The starting design is an 80-residue helical minibinder, modelled against a RimI-like ribosomal protein S18 acetylase from Bacteroidota. It lays its first three helices against a largely helical face of the enzyme.

Target sequence: MQFKPAHPEITLRSIEPQDMPSLLAMYGSTRKQEMDQLPEWTSAMKLAFITSQFEAQHNHYQKNYIGADFWVICQNNVAIGRLYFHENFQGRGMRIIDITLLPPYRNRGIGSGIINDLIKLADQRERGLSIHVESFNPAKDLYTRLGFKKISETNGVYHLMEWKNTI

Starting binder sequence: MSKKKLYKLVDKLVEVQRKQIRKNVSKGKTEKFLEYLKEMEKSLKKMVKNRPTETVLRILRFLANGGDEDTDDFLKEIDD

Computed backbone of the complex, before any changes:
């Protein structure tokens, strides 16, 4: 609600029921490399698996991130990604729950621009900003360059990274 | 890791996925997705028989990627 990306073509709006096919496509795009390792599965099996995993993730987020903002990222009113964000997660600071762009919109400065805008918001509010990221995810390098530091890990798979206002 | 242990890990993953389907998938799709789960189980068991252990473990790990308690527990077990 109170957050507006600085990029003139980028807007955020709340998810709605009619967005579920687009959100499924965004989720599925993050799993494509894994699905490509299963040539034994038909397209129908892969879609059924991805759909079931997406629905489980969606329900988990709705139950466990009460008060979060669940946004669609739009460029010129076209849905290009999602940003799930909590302004005050568990009273401990801001949390990026998930940020995903569809493949054509990656590596163009859009994602890093949004994260920089969230860092500025966190700085203005005198709060930290955290994210869970998979240990093998190349986006870790981006978060490190933006000033996030690893503060813990879960199962050796997920890193909790945090940007802090140090002054 | 033994093939007997890998078959048990497949059984555990399938049970986690069945629970998630029944809990989270839309009513009209549940039976169809449970049918696909049976086909996925058959495929995974063939992979235990026919592919290297490390490949099977990597596949089981990414199929378990869901972020809930049941998948987190499964991921801890696969690392043991």
């Amino acid at each position: 609600m109170q957050f507006k990306p600085a990029h003139p073509e980028i807007t955020l709006r709340s998810i709605e029921p009619q967005d579920m096919p687009s959100l499924l496509a965004m989720y599925g795009s993050t799993r494509k490399q894994e699905m490509d390792q299963l040539p034994e599965w038909t397209s129908a099996m892969k879609l059924a698996f991805i759909t079931s995993q997406f629905e489980a993730q969606h329900n988990h987020y709705q139950k466990n991130y009460i008060g979060a903002d669940f946004w669609v990222i739009c460029q010129n009113n076209v849905a290009i990604g999602r940003l799930y964000f909590h302004e005050n997660f568990q009273g401990r600071g801001m949390r990026i729950i998930d940020i995903t762009l569809l493949p054509p919109y990656r590596n163009r400065g859009i994602g890093s621009g949004i994260i920089n805008d969230l860092i500025k918001l966190a700085d203005q509010r005198e709060r930290g900003l955290s994210i869970h990221v998979e240990s093998f995810n190349p986006a870790k390098d981006l978060y490190t360059r933006l000033g996030f530091k690893k503060i813990s890990e879960t199962n050796g798979v997920y890193h909790l990274m945090e940007w802090k206002n140090t002054i | 890791m033994s093939k007997k242990k890998l078959y048990k890990l497949v059984d555990k993953l399938v049970e986690v996925q069945r629970k998630q389907i029944r809990k989270n998938v839309s009513k009209g799709k549940t039976e169809k997705f449970l049918e696909y789960l049976k086909e996925m189980e058959k495929s995974l068991k063939k992979m235990v028989k026919n592919r290297p252990t490390e490949t099977v473990l990597r596949i089981l790990r990414f199929l378990a990627n869901g972020g809930d308690e049941d998948t987190d527990d499964f991921l801890k077990e696969i690392d043991d």

Binder helices 2 and 3 cover a greasy patch formed by target Leu38, Trp41, Met45 and Phe49, while helix 1 hydrogen-bonds to target Gln53 and Asn59. All structures and binding outcomes here are computed, and none has been tested by experiment. Each variant is made from the current lead, initially the starting design, and compared with it.

We begin with Met40Trp+Ile59Trp. Binder Met40 rests on target Trp41, Met45 and Phe49, and binder Ile59 on target Leu38. The variant's engagement with the target likely fades, so it is set aside. Both tryptophans reach additional target residues, and Trp40 hydrogen-bonds to the backbone of target Met45, but binder Phe62 loses its hold on target Gln37 and Leu38. The added bulk may displace neighbouring contacts.

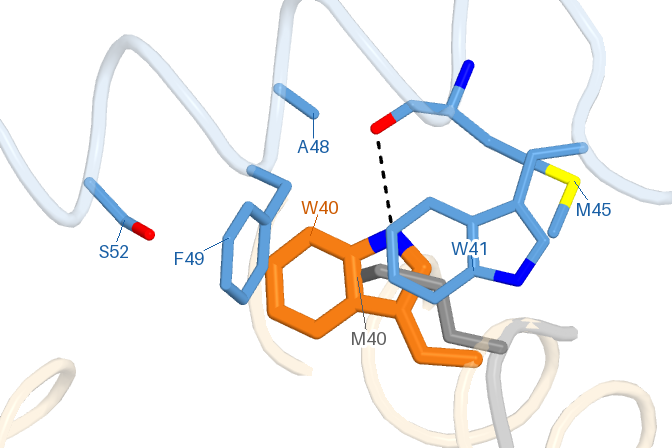
Met40Trp beside target Trp41, Met45, Ala48 and Phe49, with the old side chain gray, the new one orange and target residues blue. Only one of the repeated predictions is pictured each time, with dashes for its possible hydrogen bonds; a bond that most other predictions lack is treated as absent in the text.

In Phe62Arg+Gly66Asn, the outgoing phenylalanine lies against target Glu34, Gln37 and Leu38, with a backbone hydrogen bond to Arg31, while the glycine only grazes target Gln53. This variant is predicted to be the stronger binder and becomes the current lead. Arg62 keeps the backbone bond and lies along target Glu34 and Phe136. Asn66 hydrogen-bonds to target Tyr27 and to both the side chain and backbone of Gln53. An amide filling a polar gap and a positive charge near a glutamate could each help.

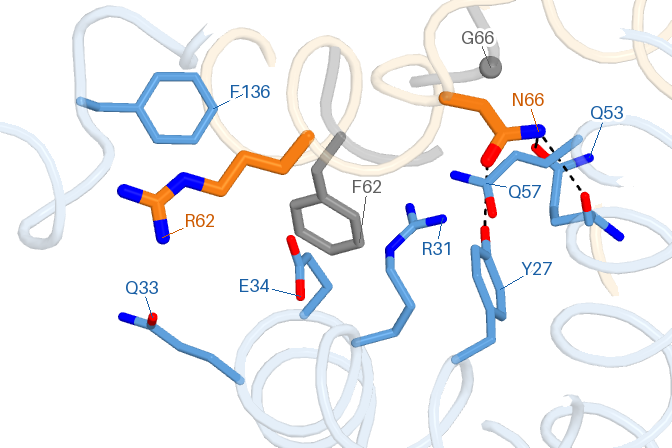
Phe62Arg and Gly66Asn among target Tyr27, Arg31, Glu34, Gln53 and Phe136.

Consider Asn24Tyr+Glu69Arg. In the lead, binder Asn24 touches target Glu55 and Ala56 and hydrogen-bonds to Asn59, while binder Glu69 bonds to target His60 and Asn64. The variant is predicted to lose affinity and is dropped. Tyr24 gains a hydrogen bond to target His60, but Arg69 gives up both of the glutamate's bonds and leans on target Tyr158. Reversing the charge probably suits this area poorly, with target Lys63 nearby.

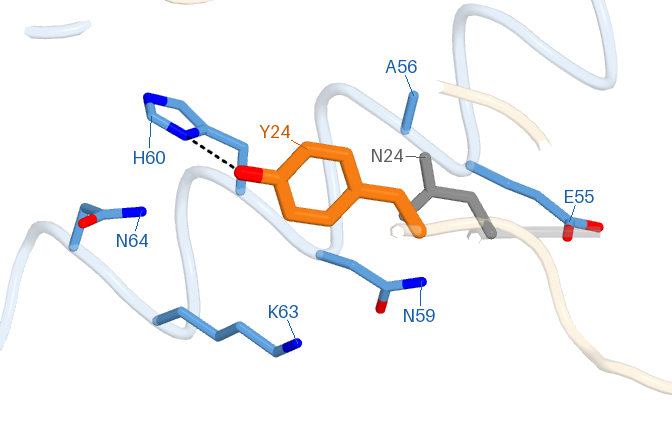
Asn24Tyr near target Glu55, Ala56, Asn59, His60 and Lys63.

Tyr36Phe+Leu63Met alters two residues on the greasy patch. Binder Tyr36 covers target Ala44, Met45 and Ala48. Binder Leu63 meets target Leu38, Trp41 and Phe49, and its backbone bonds to Arg31. The complex is likely much looser than with the current lead, which stays. Phe36 retains only target Ala48, and Met63 loses target Leu38 and the backbone bond. Even conservative replacements can apparently disturb a close fit.

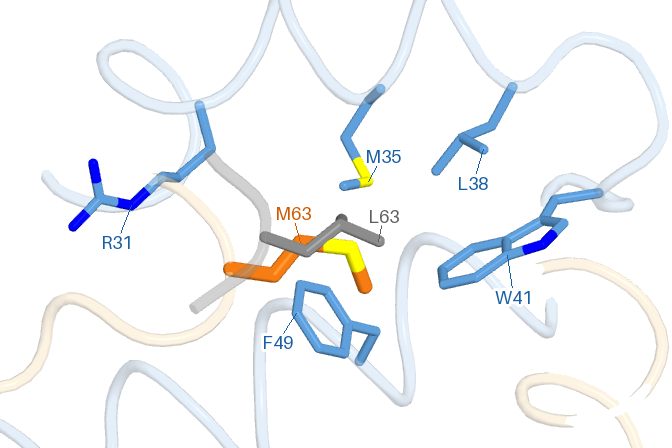
Leu63Met with target Arg31, Leu38, Trp41 and Phe49.

Next is Phe33Ala+Glu39Trp. Binder Phe33 spans target Ala48, Thr51 and Ser52, and binder Glu39 touches target Met45. This pair is predicted to bind far more loosely and is discarded. No reliable bound arrangement emerges, so new contacts cannot be read. Losing a ring that covers small side chains is a plausible cause, as is crowding by the tryptophan.

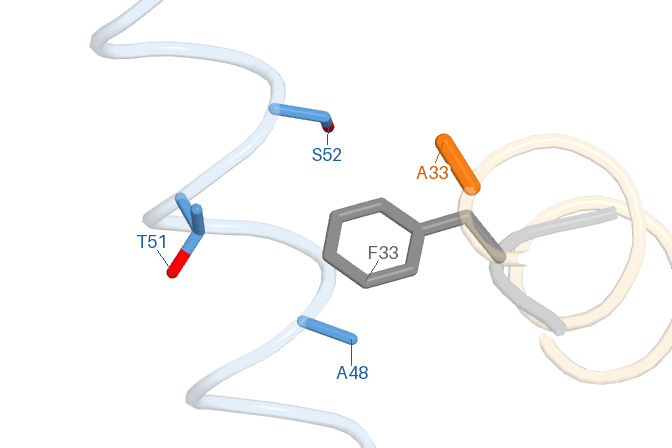
Phe33Ala opposite target Ala48, Thr51 and Ser52.

Ser43His+Arg51Leu replaces two polar partners of target Glu40. Binder Ser43 hydrogen-bonds to it and to Trp41, while binder Arg51 forms a salt bridge with it and bonds to the backbone of target Gln37. The variant shows poorer predicted binding and is not kept. His43 preserves the bond to target Glu40 but merely rests against Trp41, and Leu51 finds no lasting partner. The lost polar links may explain the decline.

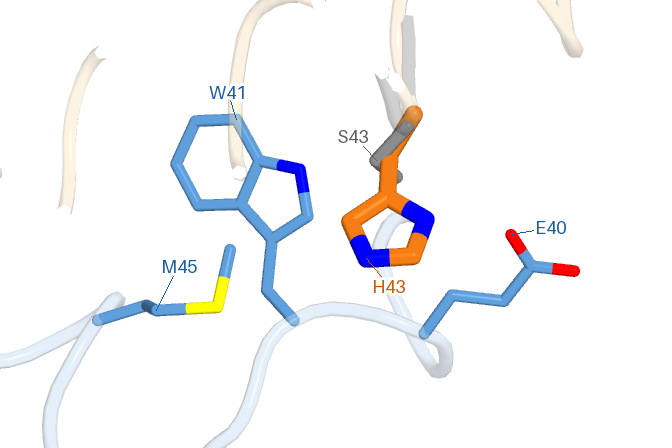
Ser43His beside target Glu40, Trp41 and Met45.

Met40Phe+Ser43Tyr changes neighbouring turns of helix 2, where the methionine contacts target Trp41, Met45, Ala48 and Phe49 and the serine bonds to target Glu40 and Trp41. Engagement likely fades sharply, and the lead is unchanged. The binder has no dependable placement on the target. Two rigid rings may be more than the space around target Trp41 can hold.

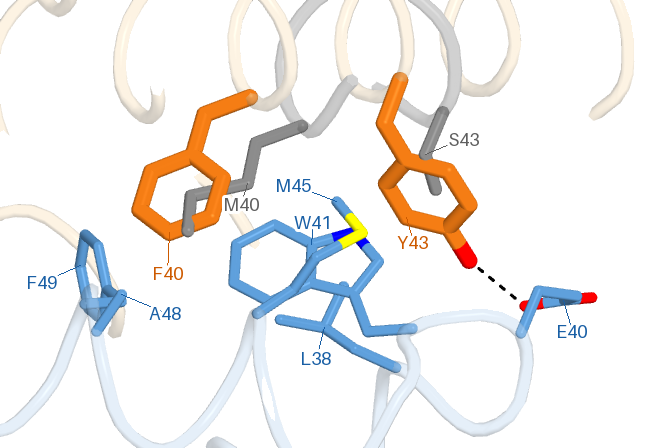
Met40Phe and Ser43Tyr around target Glu40, Trp41, Met45 and Phe49.

In Tyr36Phe+Arg62Tyr, the outgoing tyrosine covers target Ala44, Met45 and Ala48, and the arginine lies along target Glu34 and Phe136. This variant is predicted to be much the weaker binder and goes no further. Phe36 shifts from target Ala44 toward Trp41 and Phe49, while Tyr62 trades target Phe136 for Gln37. Both variants carrying Tyr36Phe fare badly, hinting that the hydroxyl matters, although neither isolates it.

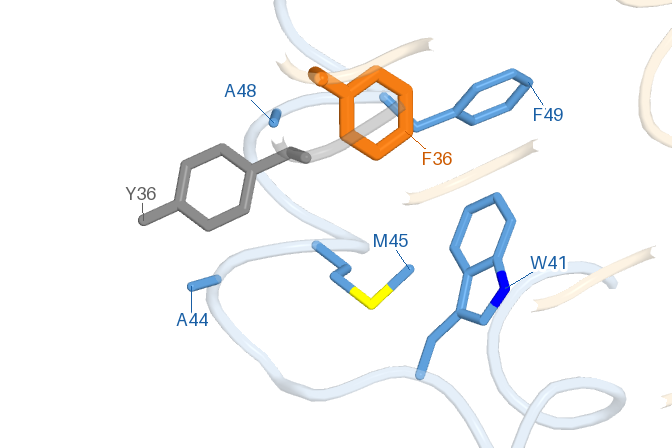
Tyr36Phe with target Trp41, Ala44, Met45, Ala48 and Phe49.

Now take Leu63Phe+Asp68Leu. Binder Leu63 sits among target Leu38, Trp41 and Phe49, and binder Asp68 against target His60. The variant is expected to lose a great deal of affinity and is left behind. Phe63 additionally reaches target Glu34 and Met35 but, like Met63, lacks the backbone bond to Arg31. Leu68 still touches target His60. Leucine's shape may be what seats position 63, though removing the aspartate could also be costly.

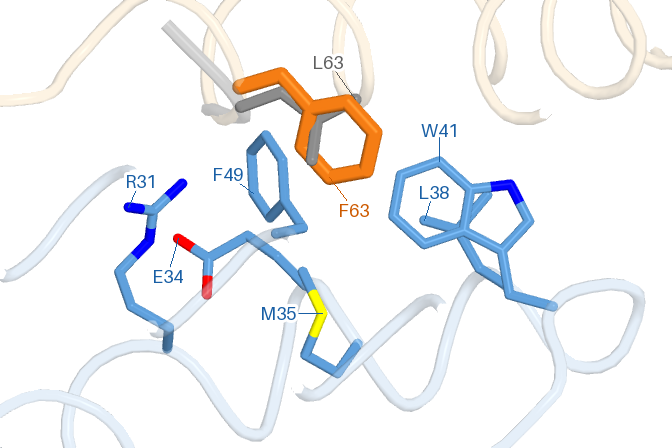
Leu63Phe among target Arg31, Glu34, Met35, Leu38, Trp41 and Phe49.

Phe33Trp+Asp79Leu replaces the ring over target Ala48, Thr51 and Ser52, along with a helix 4 aspartate that brushes target Asn155 and Gly156. The complex is likely far looser, so the current lead stands. Trp33 loses target Ser52, Leu79 settles against target Asn155, and binder Leu63 and Glu69 each lose a hydrogen bond. The larger ring may sit poorly on this surface and shift the binder.

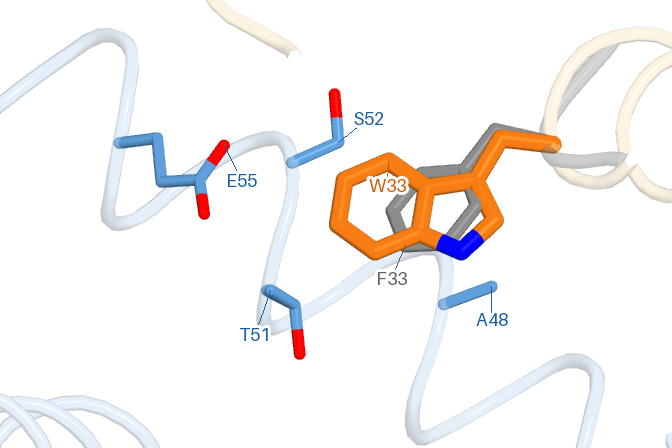
Phe33Trp near target Ala48, Thr51, Ser52 and Glu55.

For Arg62Met+Gly67Glu, recall that binder Arg62 meets target Glu34 and Phe136. Binder Gly67 makes backbone hydrogen bonds to target His60 and Tyr158. The variant is predicted to bind about as tightly as the lead, which is retained. Met62 keeps the backbone bond to target Arg31 and touches Glu34 and Leu38. Glu67 loses the glycine's bonds but gains one to target His132. Gains and losses may cancel, and a positive charge at 62 appears dispensable in this pairing.

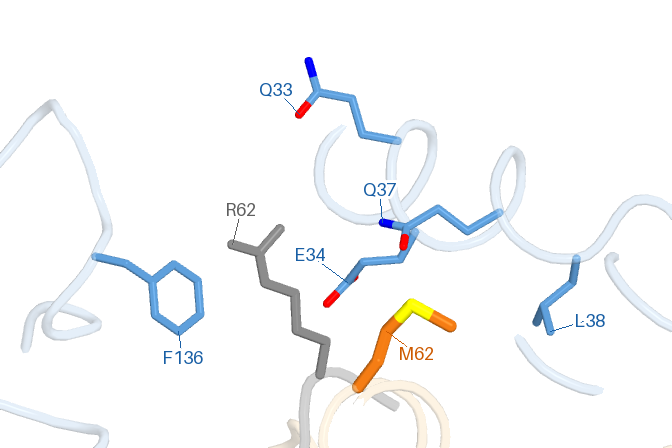
Arg62Met with target Glu34, Gln37, Leu38 and Phe136.

In Leu13Tyr+Asn65Ser, the helix 1 leucine has no persistent target contact, while the loop asparagine hydrogen-bonds to target Glu134 and Tyr158. The variant shows better predicted binding and becomes the current lead. Tyr13 only skims target Phe49, and Ser65 gives up those bonds to rest on target Phe136. Elsewhere, binder Gln17 and Arg62 gain hydrogen bonds to target Gln53 and Gln33, respectively, and binder Met47 regains target Leu38. The new side chains explain little directly, so the benefit may come from their neighbours settling.

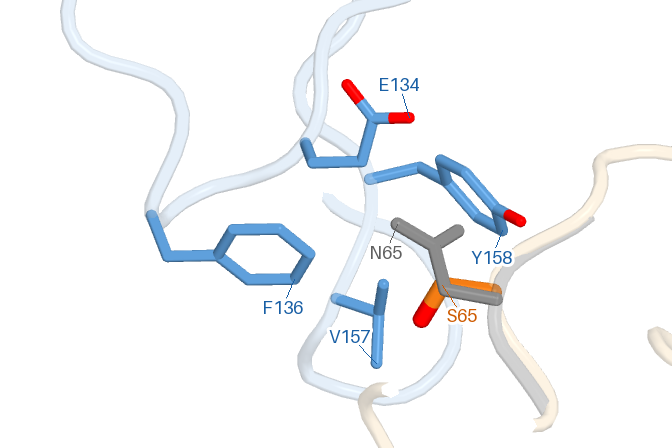
Asn65Ser beside target Glu134, Phe136, Val157 and Tyr158.

Asp68Thr+Asp72Gln removes two binder acids, the first against target His60 and the second just within reach of target Asn155 and Tyr158. Engagement likely weakens, and the variant is passed over. Thr68 adds target Ala56, and Gln72 makes a backbone bond to target Asn155. However, binder Gln20 loses its hydrogen bond to target Gln53, and binder Asn66 its bonds to target Tyr27 and the Gln53 backbone, which may outweigh the additions.

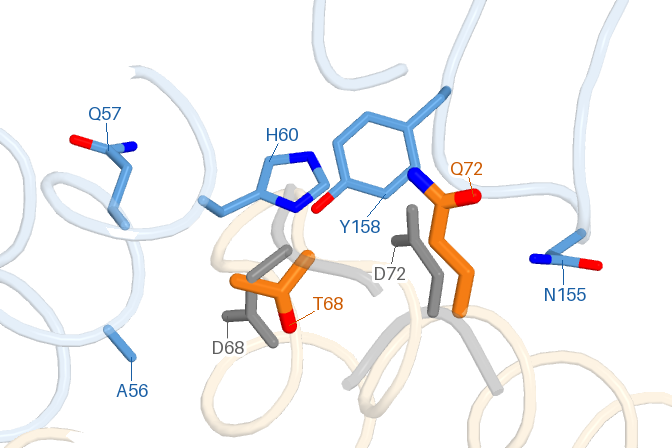
Asp68Thr and Asp72Gln with target Ala56, His60, Asn155 and Tyr158.

Met40Ile+Asp68Thr changes the methionine on target Trp41, Met45 and Phe49 together with the aspartate on target His60. It is predicted to be the weaker binder and is not adopted. Ile40 no longer reaches target Met45, while Thr68 again adds target Ala56 and binder Gln20 again loses its bond. Tryptophan, phenylalanine and isoleucine at 40 all accompany declines, suggesting that methionine's flexible chain fits best, though each comes with a second replacement.

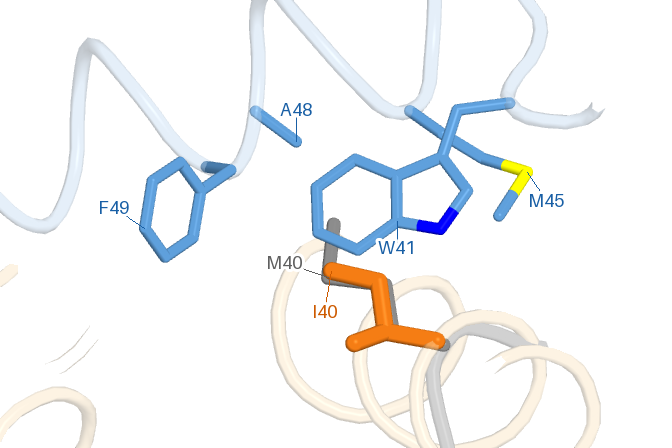
Met40Ile against target Trp41, Met45, Ala48 and Phe49.

Tyr7Asn+Asp68Thr pairs a binder tyrosine that makes no stable target contact with the same aspartate beside target His60. The variant is predicted to lose affinity, leaving the lead in place. Asn7 also stays off the target, and Thr68 touches target Ala56 and His60. All three Asp68Thr variants decline and break the bond from binder Gln20 to target Gln53. That implicates the threonine, although Tyr7Asn could affect the binder's own fold.

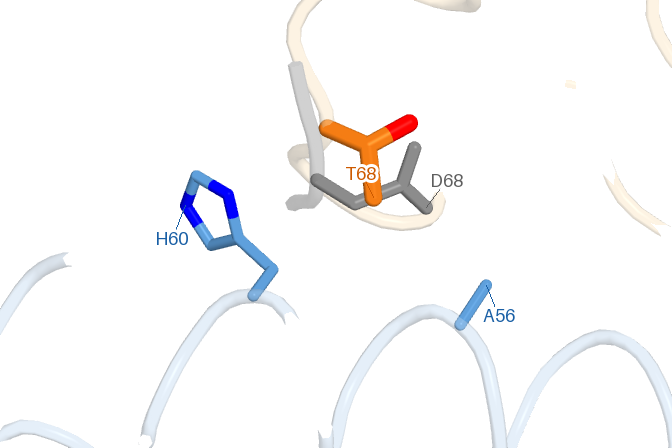
Asp68Thr beside target Ala56 and His60.

The best design overall is therefore Leu13Tyr+Phe62Arg+Asn65Ser+Gly66Asn. It has a confidently modelled interface and is predicted to bind far better than the starting design.

Final binder sequence: MSKKKLYKLVDKYVEVQRKQIRKNVSKGKTEKFLEYLKEMEKSLKKMVKNRPTETVLRILRRLASNGDEDTDDFLKEIDD

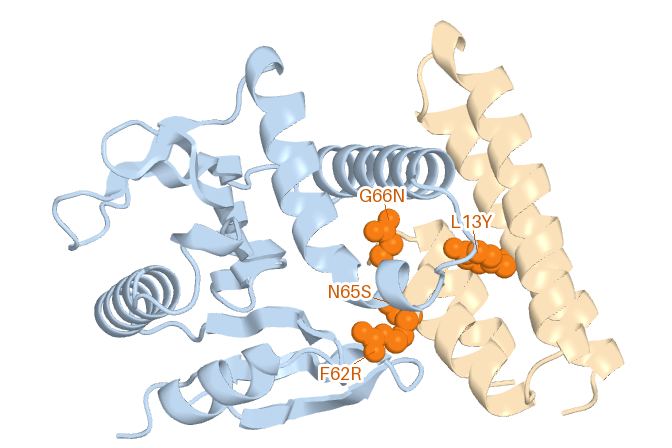
The whole final complex, with the target pale blue, the binder pale orange and side chains that differ from the start as orange spheres.

What does this target want? Since every replacement comes in a pair, preferences at single positions remain inferences. The predictions favor a closely fitted hydrophobic centre on the binder: phenylalanine at 33 over target Ala48, Thr51 and Ser52, tyrosine at 36 over target Ala44 and Met45, and methionine at 40 and leucine at 63 against target Trp41 and Phe49.

Around that centre they favor polar side chains. Binder Gln17, Gln20 and Asn66 converge on target Gln53, binder Asn24 bonds to target Asn59, and binder Ser43 to target Glu40 and Trp41. A long, flexible residue suits binder position 62, where arginine ends up in a salt bridge with target Glu34. Serine at 65 with tyrosine at 13 is favored, as are acids at 68 and 69 near target His60 and Lys63.

The predictions argue against resizing the central residues, crowding target Trp41 with rings, or stripping the binder's polar edge of its charges. Extra contacts at a replaced position are a poor guide when established hydrogen bonds nearby are lost.